Researcher: The target is a PAS domain-containing protein from Roseobacteraceae.

Target sequence: MIENTDLIEMRDLGFPAPERAAAMMSCTRDCVKLLSPEGLITYMSHNGRCAMEIDDLGAIVGRRWSEVWPSESTPLIEGAVTAACDGKMAHFIAECPTARQRLARWDVTVIGIAGQDGRLDEIMAVSRETLDPCRPLTIT

Starting nanobody, numbered sequentially along the chain: QVQLQESGGGLVQAGGSLRLSCAASGNPRYLNLLGWYRQAPGKEREFVAAIARSGSANYADSVKGRFTISRDNAKNTVYLQMNSLKPEDTAVYYCASIVQGYWGQGTQVTVSS

Modelled complex:
């Protein structure tokens, strides 16, 4: 029986009620990131870490998501975070190297996740490697 | 399952310094990403700084270069060294366990002109 790596790690990081999220993350090869409302990385799915060639989850927790991207992409990433905080969905396609410096292009969707009190608890970003042309930020 | 207790707030003149402390206790898994937020009267809570167990630190732009966050993992204590304080830094400062959303009671910092 193969244990769900995301479940083990999210429990170790103290996420409340991680079971459903971990199950969903295990069903996709897309990179699923969770961010604080300020845009700090709180989690990256196991399959996402494999795609990004990241060995150590601890090295990325607490980093600002925009700082993981090339500096010219900072307005794009911060715009997506702002849109998610405003209750909107953001999409873009942009290039970001993996941790081992392989250039890759990512189709990215960003949304906010409200808690039970209606306040923004976190942001989710889902990324899939793609050959599609780069696309500027679209907010819906 | 986690307790956060801030200390070190007070009244200080502009240009002065304060060091805030946050004693954290409880399950170590809840202490991986700790930070400071602040709330001034009539304003929304805002992020100040965060530090991971690895020592990786991040700051709000408004405090970069003036504030330093640090942690002592053996004592489970997080510090915020605040230098070159300005009246706009006046707020209640809260220690937070960021992933779990736990907050301390807060400590008042007042910067007089």
């Amino acid at each position: 029986m193969i244990e769900n790596t995301d479940l083990i790690e999210m429990r170790d990081l103290g996420f409340p009620a991680p079971e459903r999220a971990a199950a969903m993350m295990s069903c996709t090869r897309d990179c699923v990131k969770l961010l604080s409302p300020e845009g700090l990385i709180t989690y990256m799915s196991h399959n996402g870490r494999c795609a990004m060639e990241i060995d150590d989850l601890g090295a990325i927790v607490g980093r600002r998501w925009s700082e993981v991207w090339p500096s010219e992409s900072t307005p794009l990433i911060e715009g997506a975070v702002t849109a998610a905080c405003d209750g909107k969905m953001a999409h873009f396609i942009a290039e970001c190297p993996t941790a081992r410096q392989r250039l890759a292009r990512w189709d990215v969707t960003v949304i906010g996740i409200a808690g039970q009190d209606g306040r923004l608890d976190e942001i989710m970003a889902v990324s899939r490697e793609t050959l599609d042309p780069c696309r500027p930020l679209t907010i819906t | 399952q986690v307790q956060l207790q801030e200390s070190g707030g007070g009244l200080v003149q502009a240009g002065g310094s304060l060091r805030l402390s946050c004693a954290a206790s409880g399950n170590p898994r809840y202490l991986n990403l700790l930070g400071w937020y602040r709330q001034a009267p009539g304003k929304e809570r805002e992020f100040v700084a965060a530090i991971a167990r690895s020592g990786s630190a991040n700051y709000a732009d408004s405090v970069k270069g003036r504030f330093t966050i640090s942690r002592d993992n053996a004592k489970n204590t997080v510090y915020l060294q605040m230098n070159s304080l300005k009246p706009e830094d006046t707020a209640v400062y809260y220690c937070a366990s960021i992933v779990q959303g736990y907050w301390g009671q807060g400590t008042q910092v007042t910067v007089s002109s």

Every structure and every change in binding here is a prediction, not a measurement.

How does R29M+A50V fare? In CDR1, R29 hydrogen-bonds to the backbone of target R11 and rests on target G14. In CDR2, A50 grazes target L40.

Modeller: The calculation strongly disfavors it, and the mutant has no reliable placement. Methionine gives up a hydrogen-bond donor and valine adds bulk, so either could be responsible. The starting design remains the incumbent.

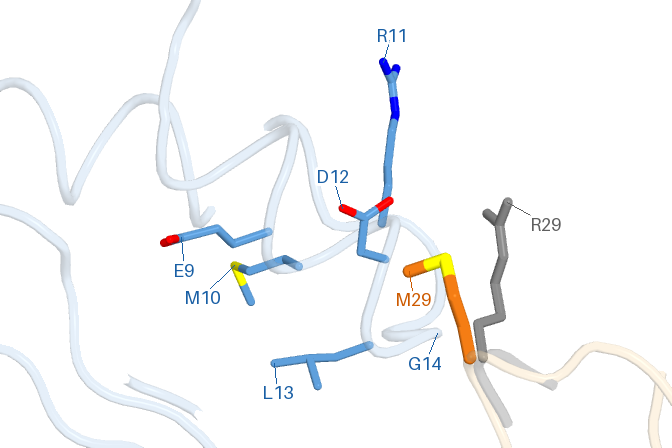
R29M overlaid on the incumbent's pose near target R11 and G14, with the old side chain gray, the new one orange and target residues blue. Here and below, any dashes link polar atoms that lie close in one sampled model; the text goes by what most predictions agree on, which may be fewer bonds.

Researcher: What about A50K+A52T? These CDR2 alanines lightly touch target L40 and V61, respectively.

Modeller: This pair is disfavored, with an uncertain binding mode. A charged lysine and a branched threonine may fit poorly beside those hydrophobic side chains.

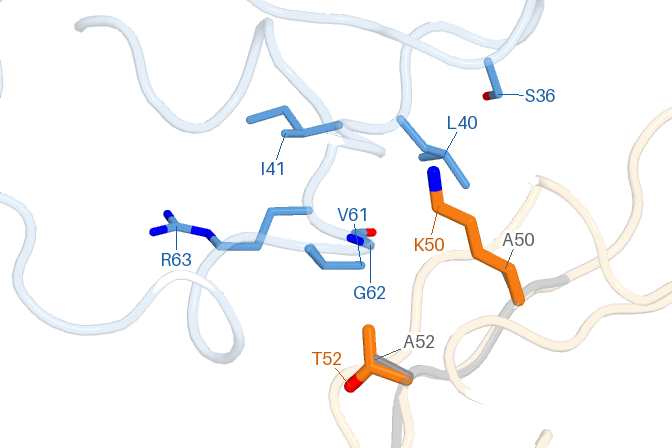
A50K+A52T overlaid on the incumbent's pose near target L40 and V61.

Researcher: And Y30W+N58L? Y30 in CDR1 lies against target G14, and N58 in CDR2 against target L40.

Modeller: It is heavily disfavored, and its contacts can't be trusted. Tryptophan may be too large, or leucine may lack a useful polar group.

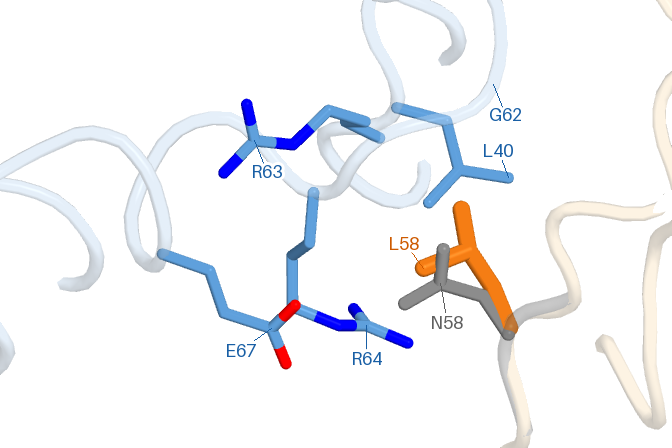
N58L overlaid on the incumbent's pose near target L40, G62 and R64.

Researcher: Take N58Q+Q100L. N58 meets target L40, while Q100 in CDR3 hydrogen-bonds to the backbone of target L13 and G14.

Modeller: The calculation disfavors this by a wide margin and finds no dependable pose. Leucine's side chain cannot make hydrogen bonds, a plausible cost, though the longer amide at 58 may contribute.

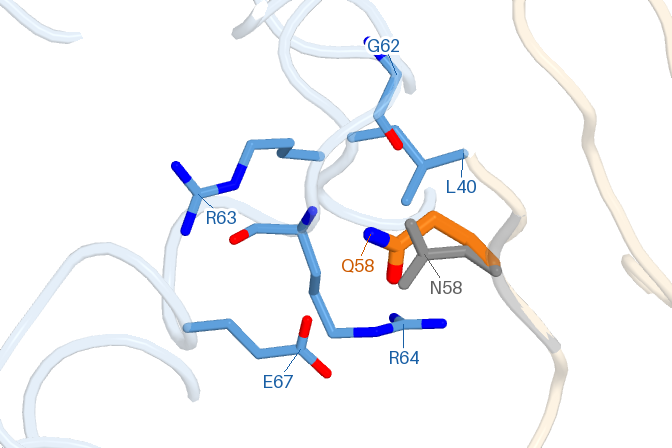
N58Q overlaid on the incumbent's pose near target L40, G62 and R64.

Researcher: What does L33I+N58D do? L33 in CDR1 sits against target V61 and G62, and N58 against target L40.

Modeller: It is disfavored, and the placement is unclear. Both replacements preserve size, so isoleucine's branching near the backbone or aspartate's charge may be what matters.

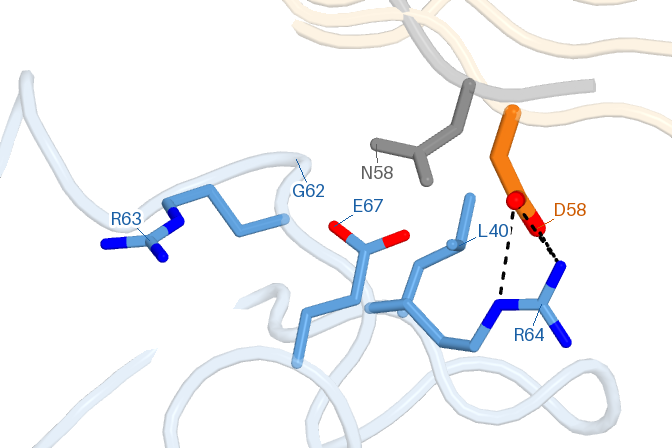
N58D near target L40, G62 and R64.

Researcher: R29D+Y30L changes neighbors in CDR1. Both touch target G14, and R29 bonds to the backbone of target R11.

Modeller: They are strongly disfavored, with no convincing pose. Aspartate cannot donate that hydrogen bond and might be repelled by target D12, although leucine's part is unknown.

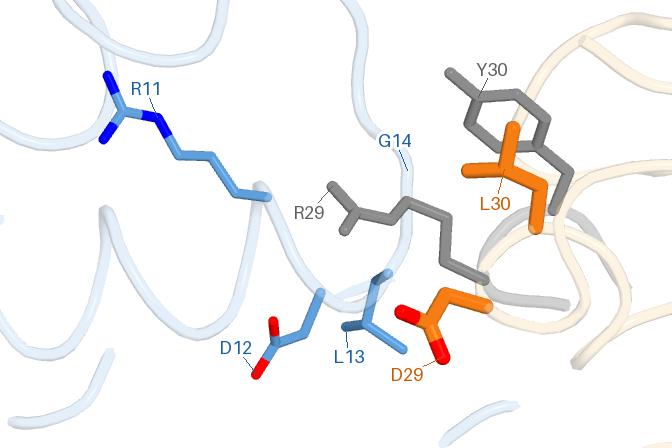
R29D+Y30L overlaid on the incumbent's pose near target R11, D12 and G14.

Researcher: How about L33E+S54E? L33 contacts target V61 and G62, and S54 in CDR2 brushes target G58.

Modeller: The calculation comes down hard against it and cannot place it reliably. Burying a carboxylate against valine would be costly, and the glutamate at 54 might repel target D56.

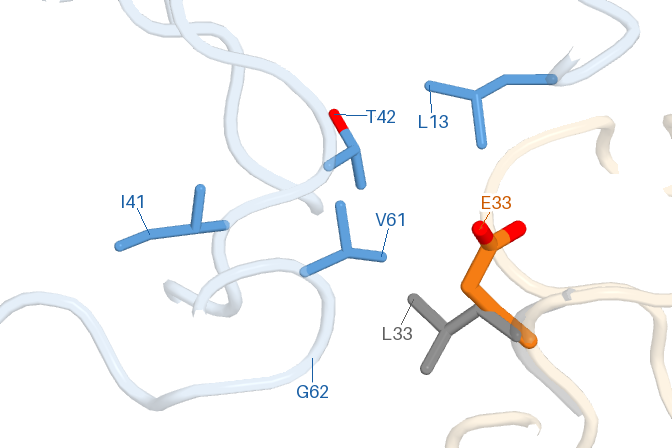
L33E overlaid on the incumbent's pose near target V61 and G62.

Researcher: And N32V+N58Y? N32 in CDR1 leans on target L13, and N58 on target L40.

Modeller: That mutant is disfavored, its pose unresolved. Greasier side chains might seem suited to leucines, but the asparagines' shape or hydrogen bonding may count for more.

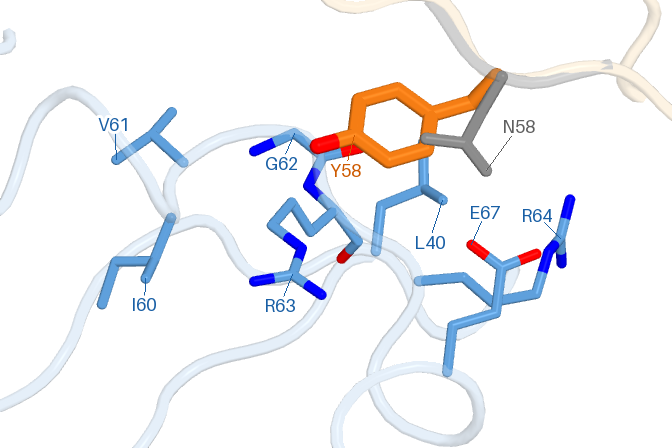
N58Y overlaid on the incumbent's pose near target L40, G62 and R64.

Researcher: What happens with A52M+I98R? A52 just reaches target V61, and I98 in CDR3 just reaches target S36.

Modeller: It is sharply disfavored, with no trustworthy contacts. A light contact need not mean spare room, and either longer side chain could crowd the interface.

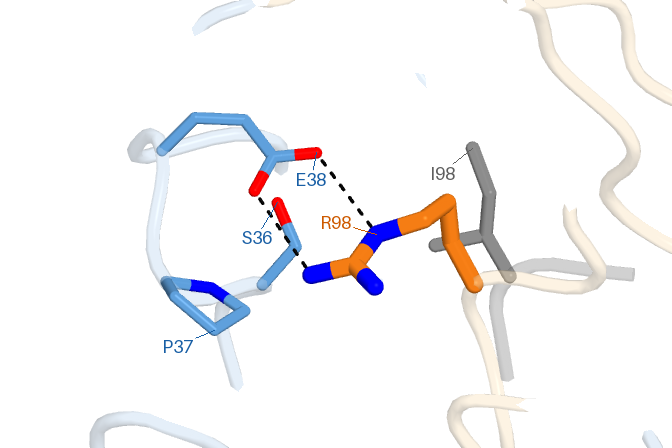
I98R near target S36, P37 and E38.

Researcher: Consider S54R+I98L. The original residues only skim target G58 and S36, respectively.

Modeller: This too is strongly disfavored, and the binding mode is in doubt. Such faint starting contacts don't explain so large an effect.

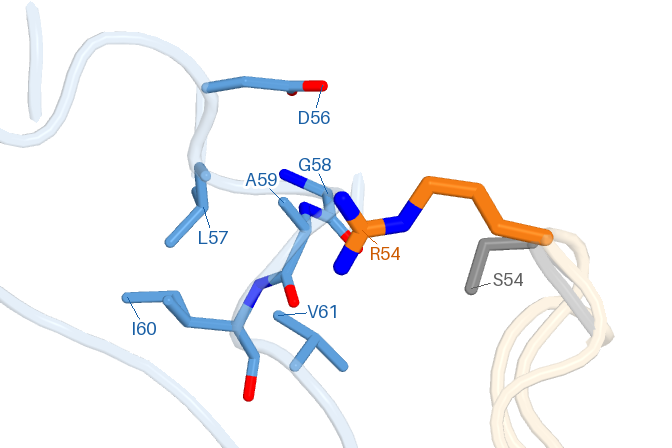
S54R overlaid on the incumbent's pose near target D56, G58 and V61.

Researcher: What of L33V+V99A? L33 covers target V61 and G62, while V99 in CDR3 nestles against target F15 and T42.

Modeller: The calculation disfavors it heavily and settles on no pose. Both replacements shorten hydrophobic side chains, which probably leaves gaps against the target.

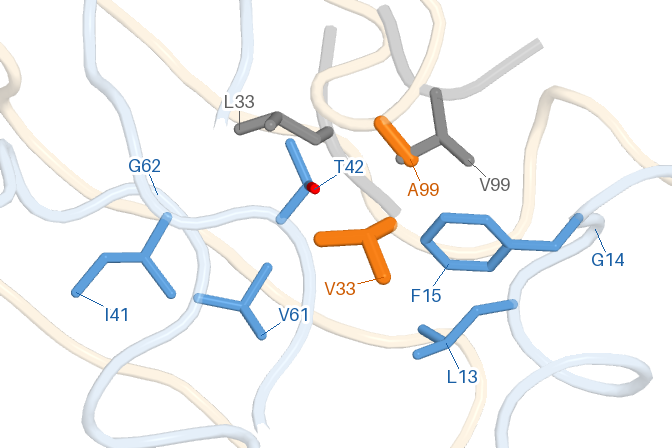
L33V+V99A near target F15, T42, V61 and G62.

Researcher: How does R29K+A52G compare? R29 bonds to the backbone of target R11 and touches target G14, and A52 grazes target V61.

Modeller: It is disfavored. K29 keeps both of arginine's contacts and adds one with target D12, while G52 still grazes target V61. Those contacts don't explain the loss, though glycine might loosen CDR2.

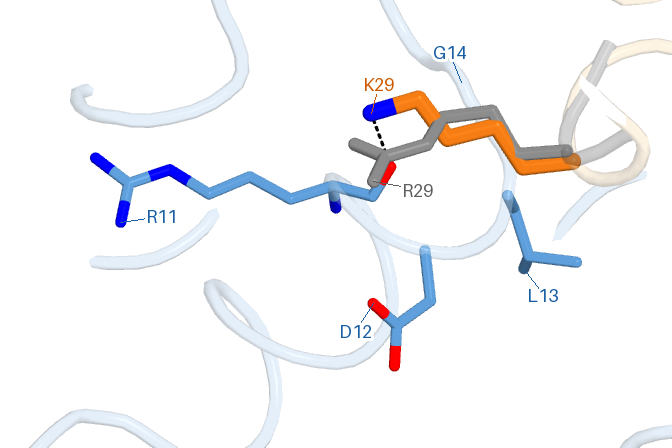
R29K near target R11, D12 and G14.

Researcher: And N58E+V99Y? N58 rests on target L40, and V99 on target F15 and T42.

Modeller: It is disfavored by a large margin, without a credible placement. Tyrosine may overfill the space at 99. However, every mutant so far that replaces N58 has lost ground, so glutamate is also suspect.

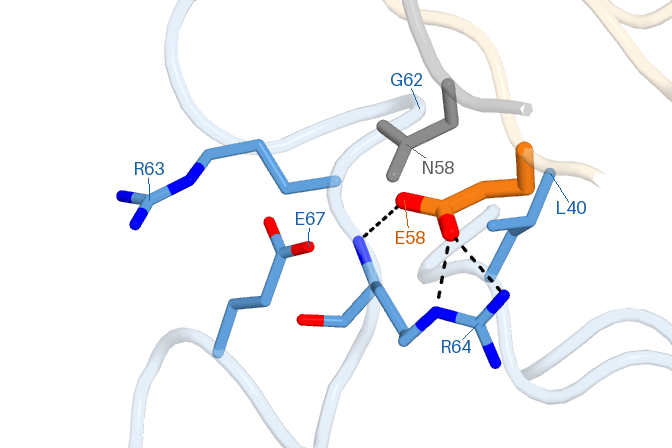
N58E near target L40, G62 and R64.

Researcher: What about A52S+Q100S? A52 lightly touches target V61, and Q100 bonds to the backbone of target L13 and G14.

Modeller: The pair is strongly disfavored, and its pose is unreliable. Serine at 100 may be too short to reach that backbone, while serine at 52 puts a hydroxyl near valine.

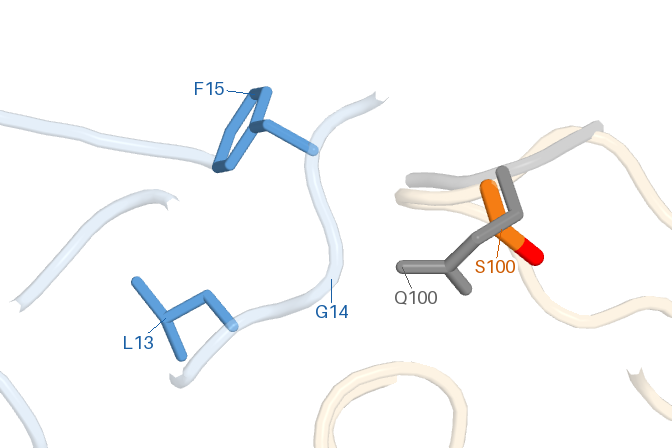
Q100S overlaid on the incumbent's pose near target L13, G14 and F15.

Researcher: Then A52S+Q100N, at those same contacts with target V61, L13 and G14?

Modeller: The calculation disfavors it, though less severely, and the pose stays uncertain. With A52S shared, the comparison suggests that an amide suits position 100 better than a hydroxyl. Whether glutamine's extra length matters can't be separated from the effect of A52S.

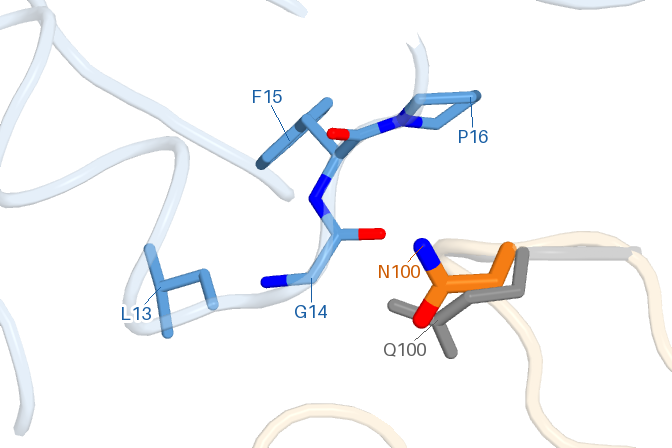
Q100N overlaid on the incumbent's pose near target L13, G14 and F15.

Researcher: How does R29S+V99I fare? R29 bonds to the backbone of target R11 and touches target G14, and V99 meets target F15 and T42.

Modeller: It is favored by the calculation, and both replacements enter the new incumbent. S29 trades arginine's contacts for a hydrogen bond to the backbone of target D12. I99 keeps target F15 and T42 and also reaches target L13. Isoleucine may fill a hydrophobic space that alanine underfills and tyrosine overfills, but neither replacement can be credited alone.

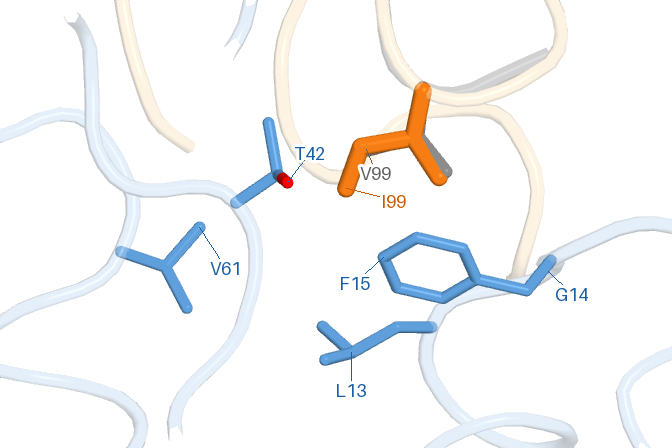
V99I near target L13, F15 and T42.

Researcher: On that incumbent, what does Y30F+S54G do? Y30 lies against target G14, and S54 brushes target G58.

Modeller: The calculation favors it, so both are carried forward. Neither F30 nor G54 holds a persistent target contact. Binder S29 and N32 lose hydrogen bonds to the backbone of target D12, while N32 gains one to the backbone of target L13. The loops may settle differently, but the contacts don't clearly explain the gain.

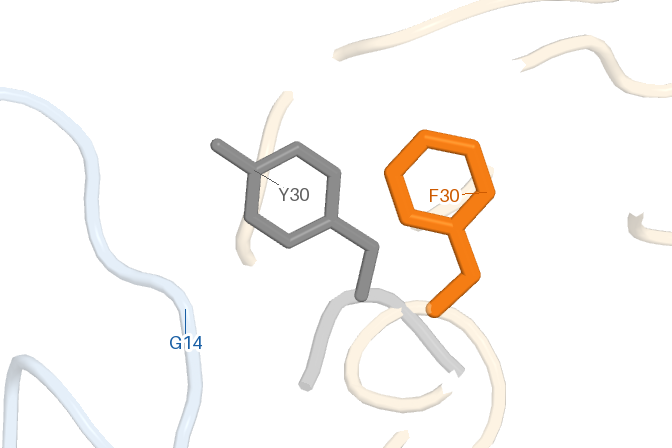
Y30F near target G14.

Researcher: Which design is best overall?

Modeller: The one carrying R29S+Y30F+S54G+V99I. It is strongly favored over the start, although confidence in its predicted interface is only moderate.

Final sequence: QVQLQESGGGLVQAGGSLRLSCAASGNPSFLNLLGWYRQAPGKEREFVAAIARGGSANYADSVKGRFTISRDNAKNTVYLQMNSLKPEDTAVYYCASIIQGYWGQGTQVTVSS

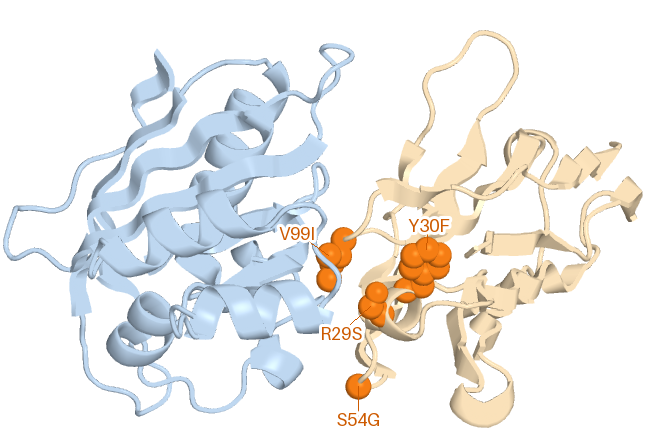
The whole final complex, with the target pale blue, the binder pale orange and side chains that differ from the start as orange spheres.

Researcher: What does this target want from a binder?

Modeller: The predictions favor hydrophobic side chains of the right size alongside amides that bond to exposed target backbone. Binder I99 fits against target L13, F15 and T42, and binder L33 against target G62. Among the binder's amides, N32 bonds to the backbone of target L13, Q100 to that of L13 and G14, and N58 to that of G62 while resting on target L40.

Framework aromatics complete the interface: binder Y37 hydrogen-bonds to target E38, and binder F47 lies against target E38 and L40. Binder R45 sits near the like-charged target R119, a possible liability. No mutant probes these framework positions.

The favored design has small residues at binder positions 29 and 54 and keeps the alanines at 50 and 52. The predictions argue against replacing those interface amides, L33 or I98, putting alanine or tyrosine at 99, or adding bulk or charge to CDR2. Because every replacement comes paired with another, these are tentative preferences for any single position.